The target is the putative Se/S carrier protein-like domain-containing protein from Eubacteriales.

Target sequence: MKKTVFVFGTLTYTQRGREALRRRGILTKIIRTPVQYRNGSCGYSLLVINRVDESVEILRAMNIPVQGVYPADLE

Starting nanobody, numbered sequentially along the chain: QVQLVESGGGVVQPGRSLRLSCAASGSTFGIIIVGWYRQAPGKQRELVASINAIDGEINYADSVKGRFTISRDNSKNTMYLQMNSLKPEDTAVYYCYAYILVNGGGRGGLPDKYWGQGTQVTVSS

Co-folded model of the target and the binder:
């Protein structure tokens, strides 16, 4: 229900982000960055379901840079 | 460049209420999460309540559910914590906080925490 898009600068950061969150039990999916949020990025993001505050903490703690955090529009 | 300023703390008797305010200024566009932490003497700082600025989800610590209410002004520049039915164990310094992504360009940045100065809440008879 509450889906959030974390936009990353590289696919590598996206993959590291997914793994870091997975290890803490947070469901994610790598997606193509929605066009409205794409601004010079590599075109990959994480779709995170709930637990945005925990996700931000984990990504910060693992030094995984984020280009933006946005609501997920339903397709 | 972001400043958070708390107000509303004080000394009250058990069962009474207080309302804390947190005014935010500066570059507030990139706010991801806002909320309140508290730290009692000899204890770790703990989350009290938070608002996800992206989707509006609100979370409370189990110890305050049903007694505390977090809210934001429509302008998004001020948030509040209404604290009802206060107990001695609520005694702590209360900190307003925000997670903000200020520099997301290039290869991205790390969201960073911004904290207020803290306001003392003391509940004693």
């Amino acid at each position: 229900m509450k889906k959030t898009v974390f936009v990353f600068g590289t696919l590598t950061y996206t993959q590291r982000g997914r793994e870091a969150l997975r290890r803490r039990g947070i469901l994610t999916k790598i997606i193509r960055t929605p066009v409205q949020y794409r601004n010079g990025s590599c075109g990959y993001s994480l779709l995170v379901i709930n637990r945005v505050d925990e996700s931000v903490e984990i990504l910060r703690a693992m030094n995984i840079p984020v280009q933006g955090v946005y609501p997920a529009d339903l397709e | 460049q972001v400043q958070l300023v708390e107000s509303g703390g004080g000394v009250v008797q058990p069962g009474r209420s207080l309302r804390l305010s947190c005014a935010a200024s500066g570059s507030t566009f990139g706010i991801i999460i806002v909320g309140w932490y508290r730290q009692a003497p000899g204890k770790q700082r703990e989350l009290v309540a938070s608002i996800n600025a992206i989707d509006g989800e609100i979370n409370y610590a189990d110890s305050v559910k049903g007694r505390f209410t977090i809210s934001r002004d429509n302008s998004k520049n001020t948030m509040y914590l209404q604290m009802n039915s206060l107990k001695p164990e609520d005694t702590a310094v209360y900190y307003c906080y925000a997670y903000i992504l200020v520099n997301g360009g290039g290869r991205g940045g790390l969201p960073d925490k911004y904290w207020g100065q803290g306001t003392q809440v003391t509940v004693s008879s």

All structures and binding outcomes here are computed rather than measured.

Once Leu101Phe is in the nanobody's CDR3, affinity is predicted to be lower. Leu101 rests against the target's Val66 and Gly68, while the variant has no reliable placement on the target. A rigid aromatic ring may be too bulky to lie so close to this stretch of backbone. The starting design remains the parent.

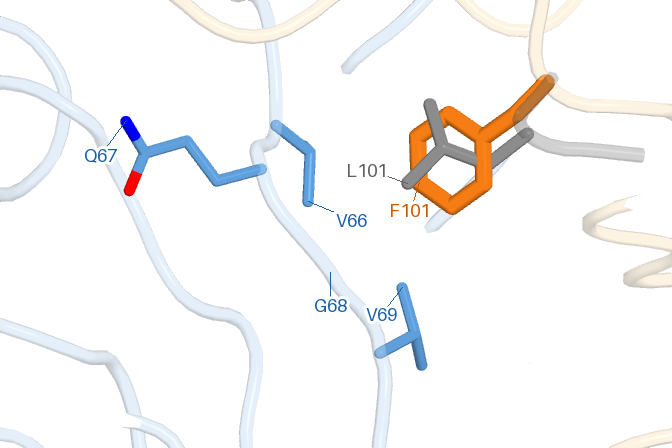
Leu101Phe beside target Val66, Gly68 and Val69, with the old side chain in gray, the new one in orange and target residues in blue. These views use one predicted model apiece and draw its polar contacts as dashes; only those that persist from model to model count as bonds in the text.

Under Asn52His, Tyr99His and Leu110Arg, predicted affinity moves downward. In the parent, Asn52 in CDR2 touches target Val52, Tyr99 in CDR3 lies against Val56 and hydrogen-bonds to Glu57, and Leu110 meets Asn63 and Ile64. The variant's pose is uncertain, so the cause is unclear, though arginine near the target's Arg60 could bring repulsion.

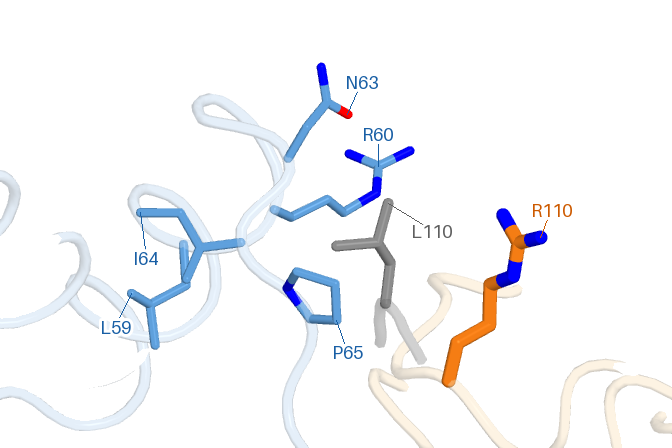
Leu110Arg laid onto the parent's pose, near target Arg60, Asn63 and Ile64.

Computed binding after Asn52Ile, Gly106Met and Lys113Tyr is worse than the parent's. Tyrosine cannot reproduce Lys113's salt bridge to target Glu57, and methionine may restrict the loop where Gly106's backbone hydrogen-bonds to target Gln67. Asn52 also gives up its polar group. With no dependable pose, these remain possibilities.

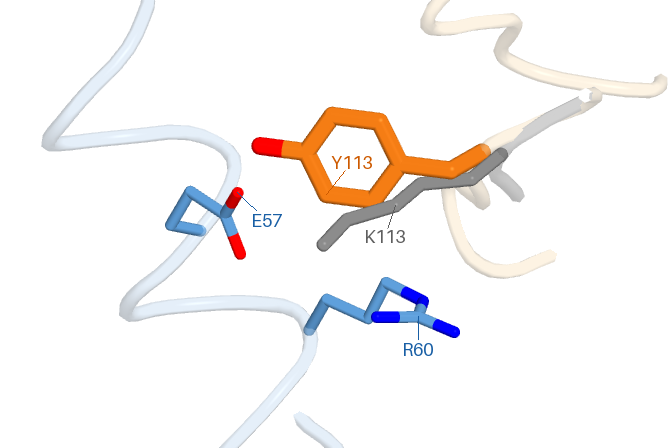
Lys113Tyr laid onto the parent's pose, near target Glu57 and Arg60.

As far as predicted binding goes, Asp55Thr is highly beneficial. Asp55 in CDR2 touches target Lys2, and threonine reaches both Lys2 and Lys3. Elsewhere, the binder's Asn52 gains a hydrogen bond to target Thr4 and its Ile33 meets Val52, although its Asp112 loses a salt bridge to Arg60.

Removing a negative charge beside lysines might look costly, but the aspartate makes no salt bridge there. A small neutral side chain probably lets CDR2 settle more closely against the target. This variant becomes the parent.

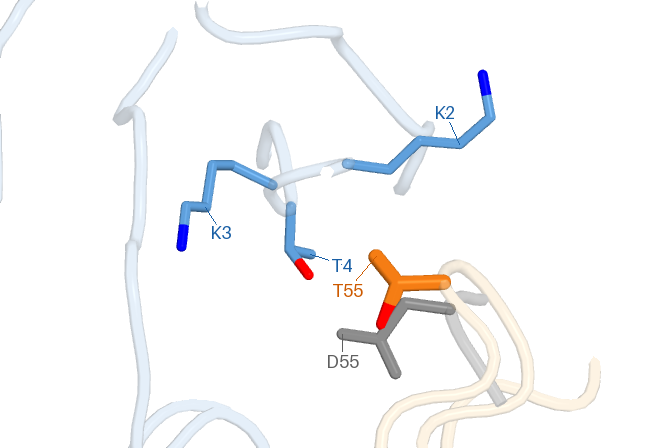
Asp55Thr beside target Lys2, Lys3 and Thr4.

With Ser50Leu, Ile54Lys and Gly106Asn in the sequence, affinity is expected to be much lower, and no trustworthy pose emerges. Leucine cannot make Ser50's hydrogen bond to target Asp53, and lysine brings a charge to where Ile54 covers target Val69, Tyr70 and Pro71. Either could hurt, as could replacing the flexible Gly106.

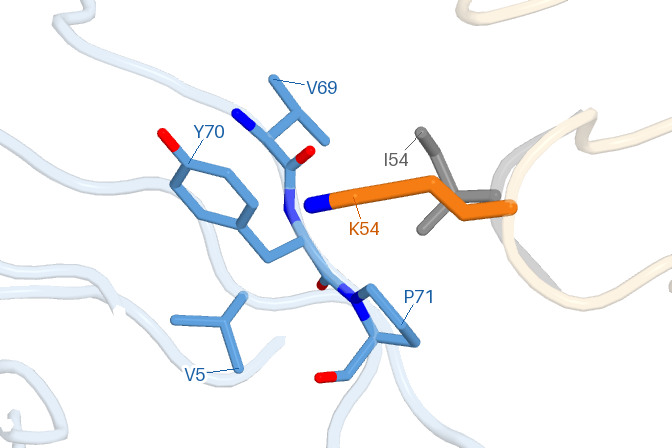
Ile54Lys laid onto the parent's pose, near target Val69, Tyr70 and Pro71.

Under Asn52His, Leu110Tyr and Pro111Tyr, modelled affinity drops sharply. The parent's Asn52 hydrogen-bonds to target Thr4, Leu110 touches Asn63 and Ile64, and Pro111 sits against Val56 with a backbone hydrogen bond to Arg60. The variant cannot be placed with confidence. Adjacent tyrosines may crowd CDR3, but their effect cannot be separated from the histidine's.

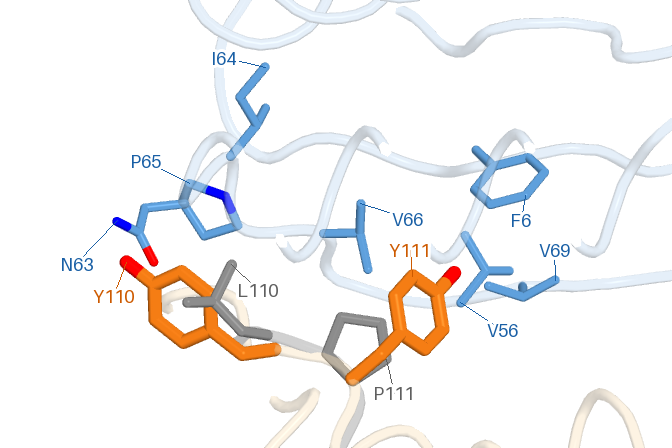
Pro111Tyr and Leu110Tyr, with target Val56, Asn63, Ile64 and Val66.

Binding after Tyr99Val, Gly109Tyr and Leu110Asn is predicted to be far worse than the parent's. Val99 keeps contact with target Val56 but loses Glu57, hydrogen bond included. Asn110 only grazes target Pro65, where leucine met Asn63 and Ile64, and Gly106 loses its bond to Gln67.

Tyr109 preserves the backbone hydrogen bond to target Val66 and adds contact with Gln67, while the binder's Ile32, Ile33 and Leu101 gain hydrophobic contacts. These apparently cannot make up for the losses.

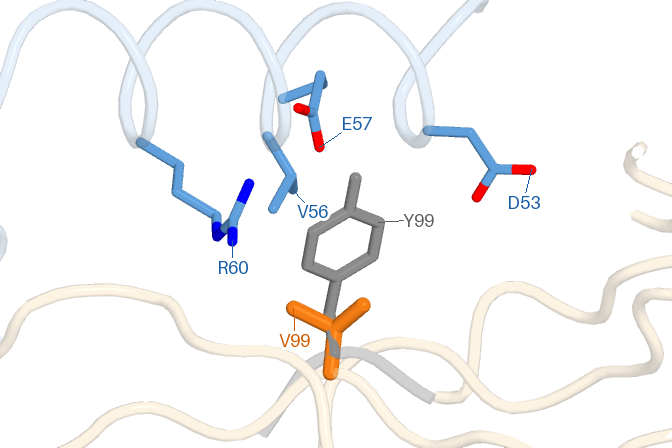
Tyr99Val beside target Val56, Glu57 and Arg60.

For binding the target, Ile54Thr, Gly109Pro and Leu110Ile are together predicted to be beneficial. Thr54 keeps target Val69 and Tyr70 but gives up Pro71. Pro109 retains the backbone bond to Val66 and leans on Gln67, while Ile110 shifts from Asn63 and Ile64 to Pro65.

The binder's Ile32, Arg107 and Pro111 gain target Val56, Pro65 and Leu59, respectively, while its Ile33, Thr55 and Gly106 lose Val52, Lys3 and Gln67. Proline may stiffen CDR3 in a useful shape, though no change is tested alone. All three pass into the new parent.

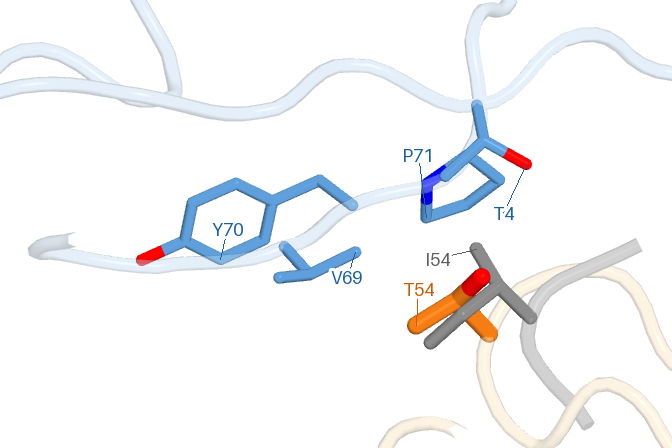
Ile54Thr beside target Val69, Tyr70 and Pro71.

Once Ile33Val, Tyr99Asp and Leu101Ile are introduced, computed affinity is much lower and the pose is unresolved. Aspartate is a plausible culprit, since it swaps a ring spanning target Val56, Glu57 and Arg60 for a negative charge near Glu57. The subtler changes could also disturb Ile33's fit against target Asp53 and Leu101's against Val66 and Gly68.

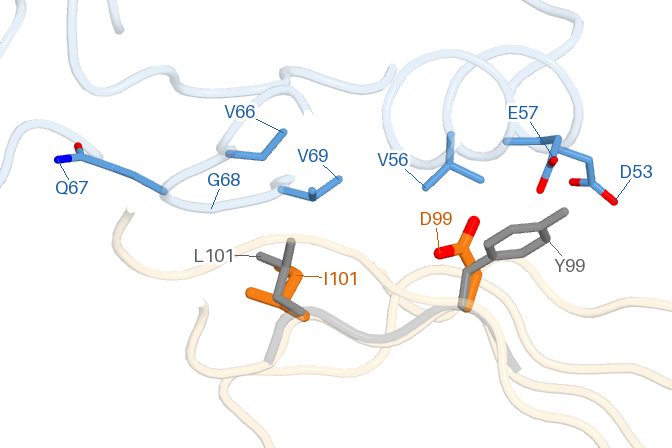
Tyr99Asp and Leu101Ile laid onto the parent's pose, near target Val56, Glu57, Val66 and Gly68.

Under Thr54Met, Ile110Tyr and Asp112Trp, predicted affinity falls steeply. The parent's Thr54 touches target Val69 and Tyr70, Ile110 touches Pro65, and Asp112 only brushes Arg60. Every replacement is larger, so crowding is possible, but there is no reliable pose to show it.

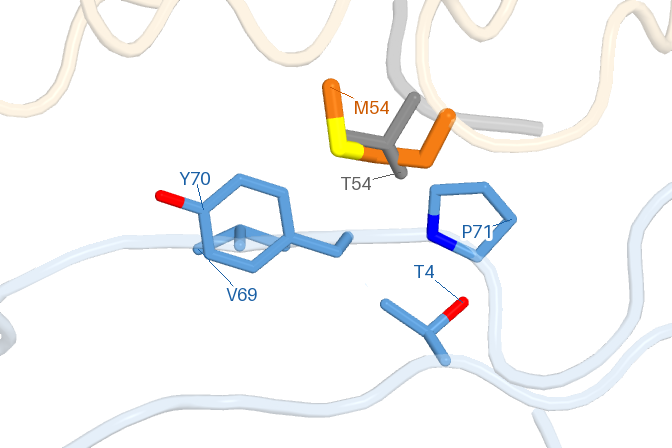
Thr54Met beside target Val69, Tyr70 and Pro71.

Modelled binding after Ile32Leu, Pro109Glu and Ile110Tyr is far worse than the parent's, with no convincing placement. Leucine reshapes the CDR1 side chain that meets target Val56 and Val69, and glutamate removes proline's rigidity beside Val66 and Gln67. Tyrosine at binder position 110 again accompanies a large loss, though always alongside other changes.

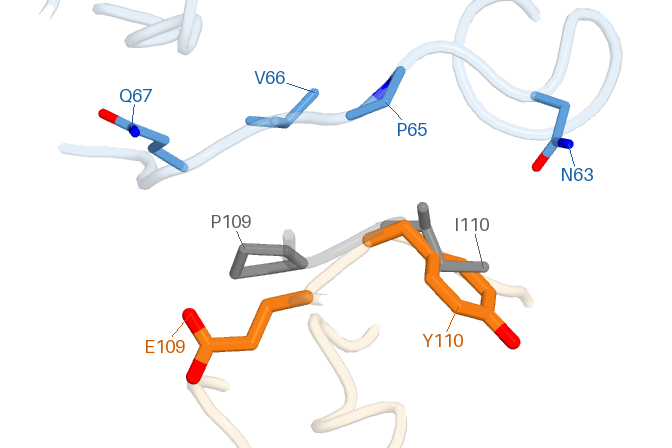
Pro109Glu and Ile110Tyr laid onto the parent's pose, near target Pro65, Val66 and Gln67.

As far as predicted binding goes, Ile110Leu is neutral. Leucine keeps isoleucine's contact with target Pro65 and adds Asn63, to no clear benefit. Either aliphatic shape seems to serve, which suggests that the earlier gain owes little to Leu110Ile. The parent keeps Ile110.

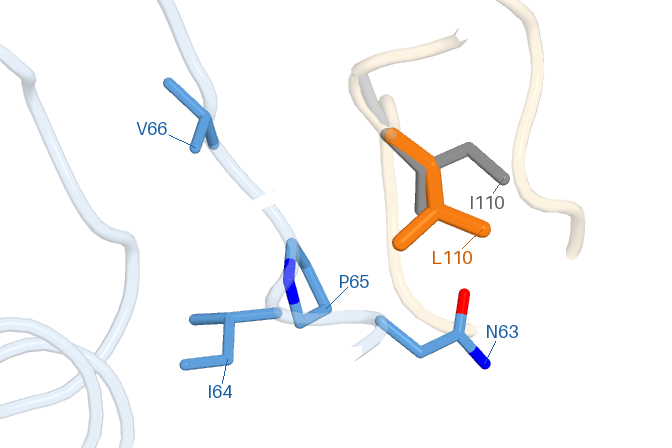
Ile110Leu beside target Asn63 and Pro65.

With Ser50Asn, Tyr97Lys and Pro111Ala in place, affinity is expected to be much lower, and the pose is uncertain. Ser50 and Tyr97 only skim target Asp53, whereas Pro111 nestles against Leu59, Arg60 and Val66. Alanine would fill less of that space, and losing Tyr97 might unsettle the nanobody itself.

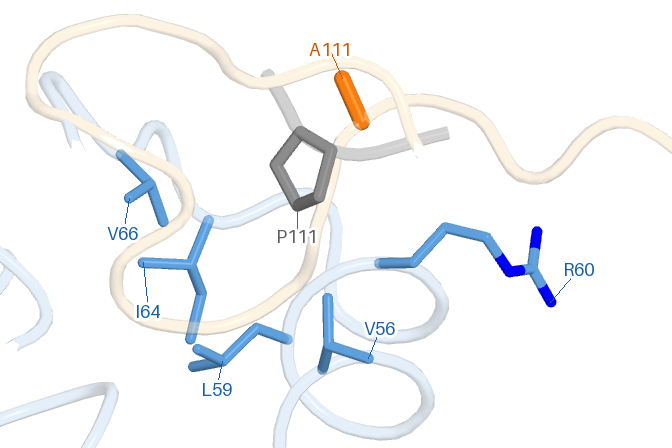
Pro111Ala laid onto the parent's pose, near target Leu59, Arg60 and Val66.

Under Asn52Ser, Thr54Ile and Ile110Leu, computed affinity moves downward. Ile54 regains target Pro71, Leu110 adds Asn63 and Ile33 recovers Val52, but Ser52 makes no lasting contact. Since Ile110Leu is neutral alone, suspicion falls mainly on the shorter serine, which loses Asn52's hydrogen bond to target Thr4.

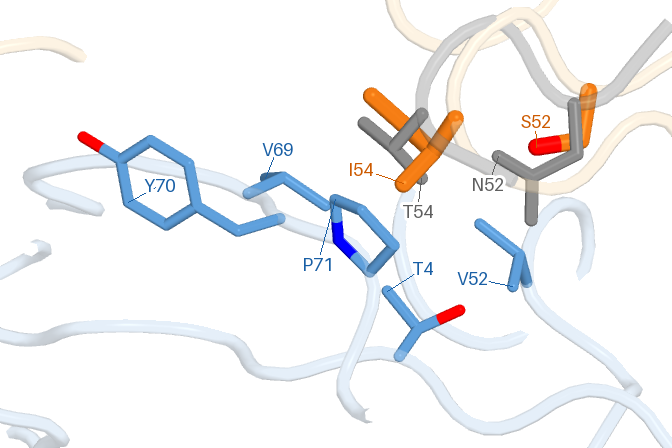
Thr54Ile and Asn52Ser, with target Thr4, Val69, Tyr70 and Pro71.

Binding after Ile32Gly, Tyr99Leu and Pro111Phe is predicted to be worse than the parent's. Gly32 lets go of target Val56 and Val69, and Leu99 keeps tyrosine's neighbors but cannot hydrogen-bond to Glu57. Phe111 trades target Leu59 for Phe6, Val56 and Val69.

The binder's Ile31 and Ile33 gain hydrophobic contacts, but its Asn52 switches from target Thr4 to Asp53, and its Leu101 loses Gly68. The ring's broader reach seems not to offset these disruptions.

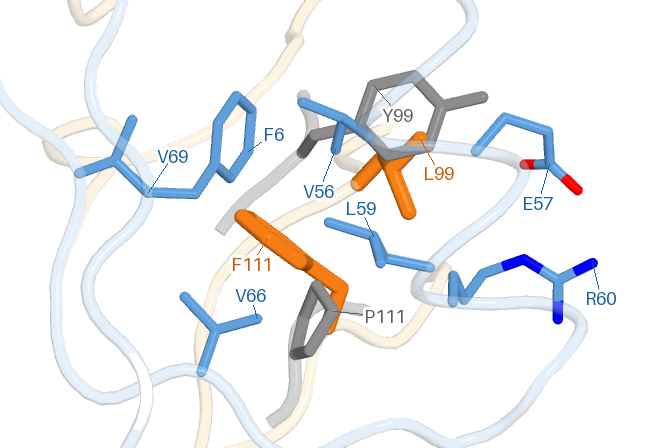
Pro111Phe and Tyr99Leu, with target Phe6, Val56, Glu57, Val66 and Val69.

For predicted binding, Ile31Leu, Thr54Ile and Pro111Ile are beneficial as a set. Binder position 31 has no steady target contact before or after. Ile54 recovers target Pro71, and Ile111 exchanges Leu59 for Val56 while keeping Arg60 and Val66. The binder's Ile33 takes over Val56 from Ile32, and Ile110 loses Pro65. A better hydrophobic fit at positions 54 and 111 is a reasonable explanation, though neither is isolated. This variant is kept.

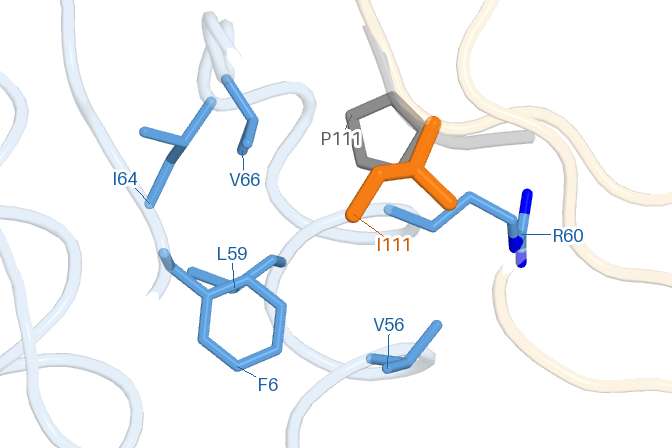
Pro111Ile beside target Val56, Arg60 and Val66.

That makes it the best design overall, carrying Ile31Leu, Asp55Thr, Gly109Pro, Leu110Ile and Pro111Ile. Its modelled interface is confident, and it is predicted to bind far better than the start.

Final nanobody: QVQLVESGGGVVQPGRSLRLSCAASGSTFGLIIVGWYRQAPGKQRELVASINAITGEINYADSVKGRFTISRDNSKNTMYLQMNSLKPEDTAVYYCYAYILVNGGGRGPIIDKYWGQGTQVTVSS

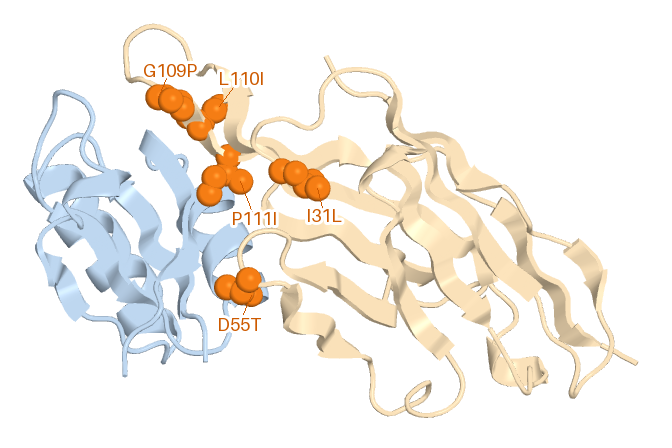
The final complex, with the target in pale blue, the binder in pale orange and side chains that differ from the start as orange spheres.

The predictions favor a binder that covers the target's Val56, Val66 and Val69 to Pro71 with medium-sized aliphatic side chains: isoleucine at 32, 33, 54 and 111, and leucine at 101. Polar anchors surround these, with Tyr99 hydrogen-bonding to target Glu57, Asn52 to Thr4, Ser50 to Asp53 and the backbone of Pro109 to Val66. Position 55 prefers small, neutral threonine to aspartate, the clearest single gain, while 110 accepts leucine or isoleucine.

They disfavor phenylalanine at binder position 101. More tentatively, because these changes come in groups, they argue against replacing Asn52 or Tyr99, shrinking Ile32, introducing charge at 54, or placing aromatic rings at 109 to 111.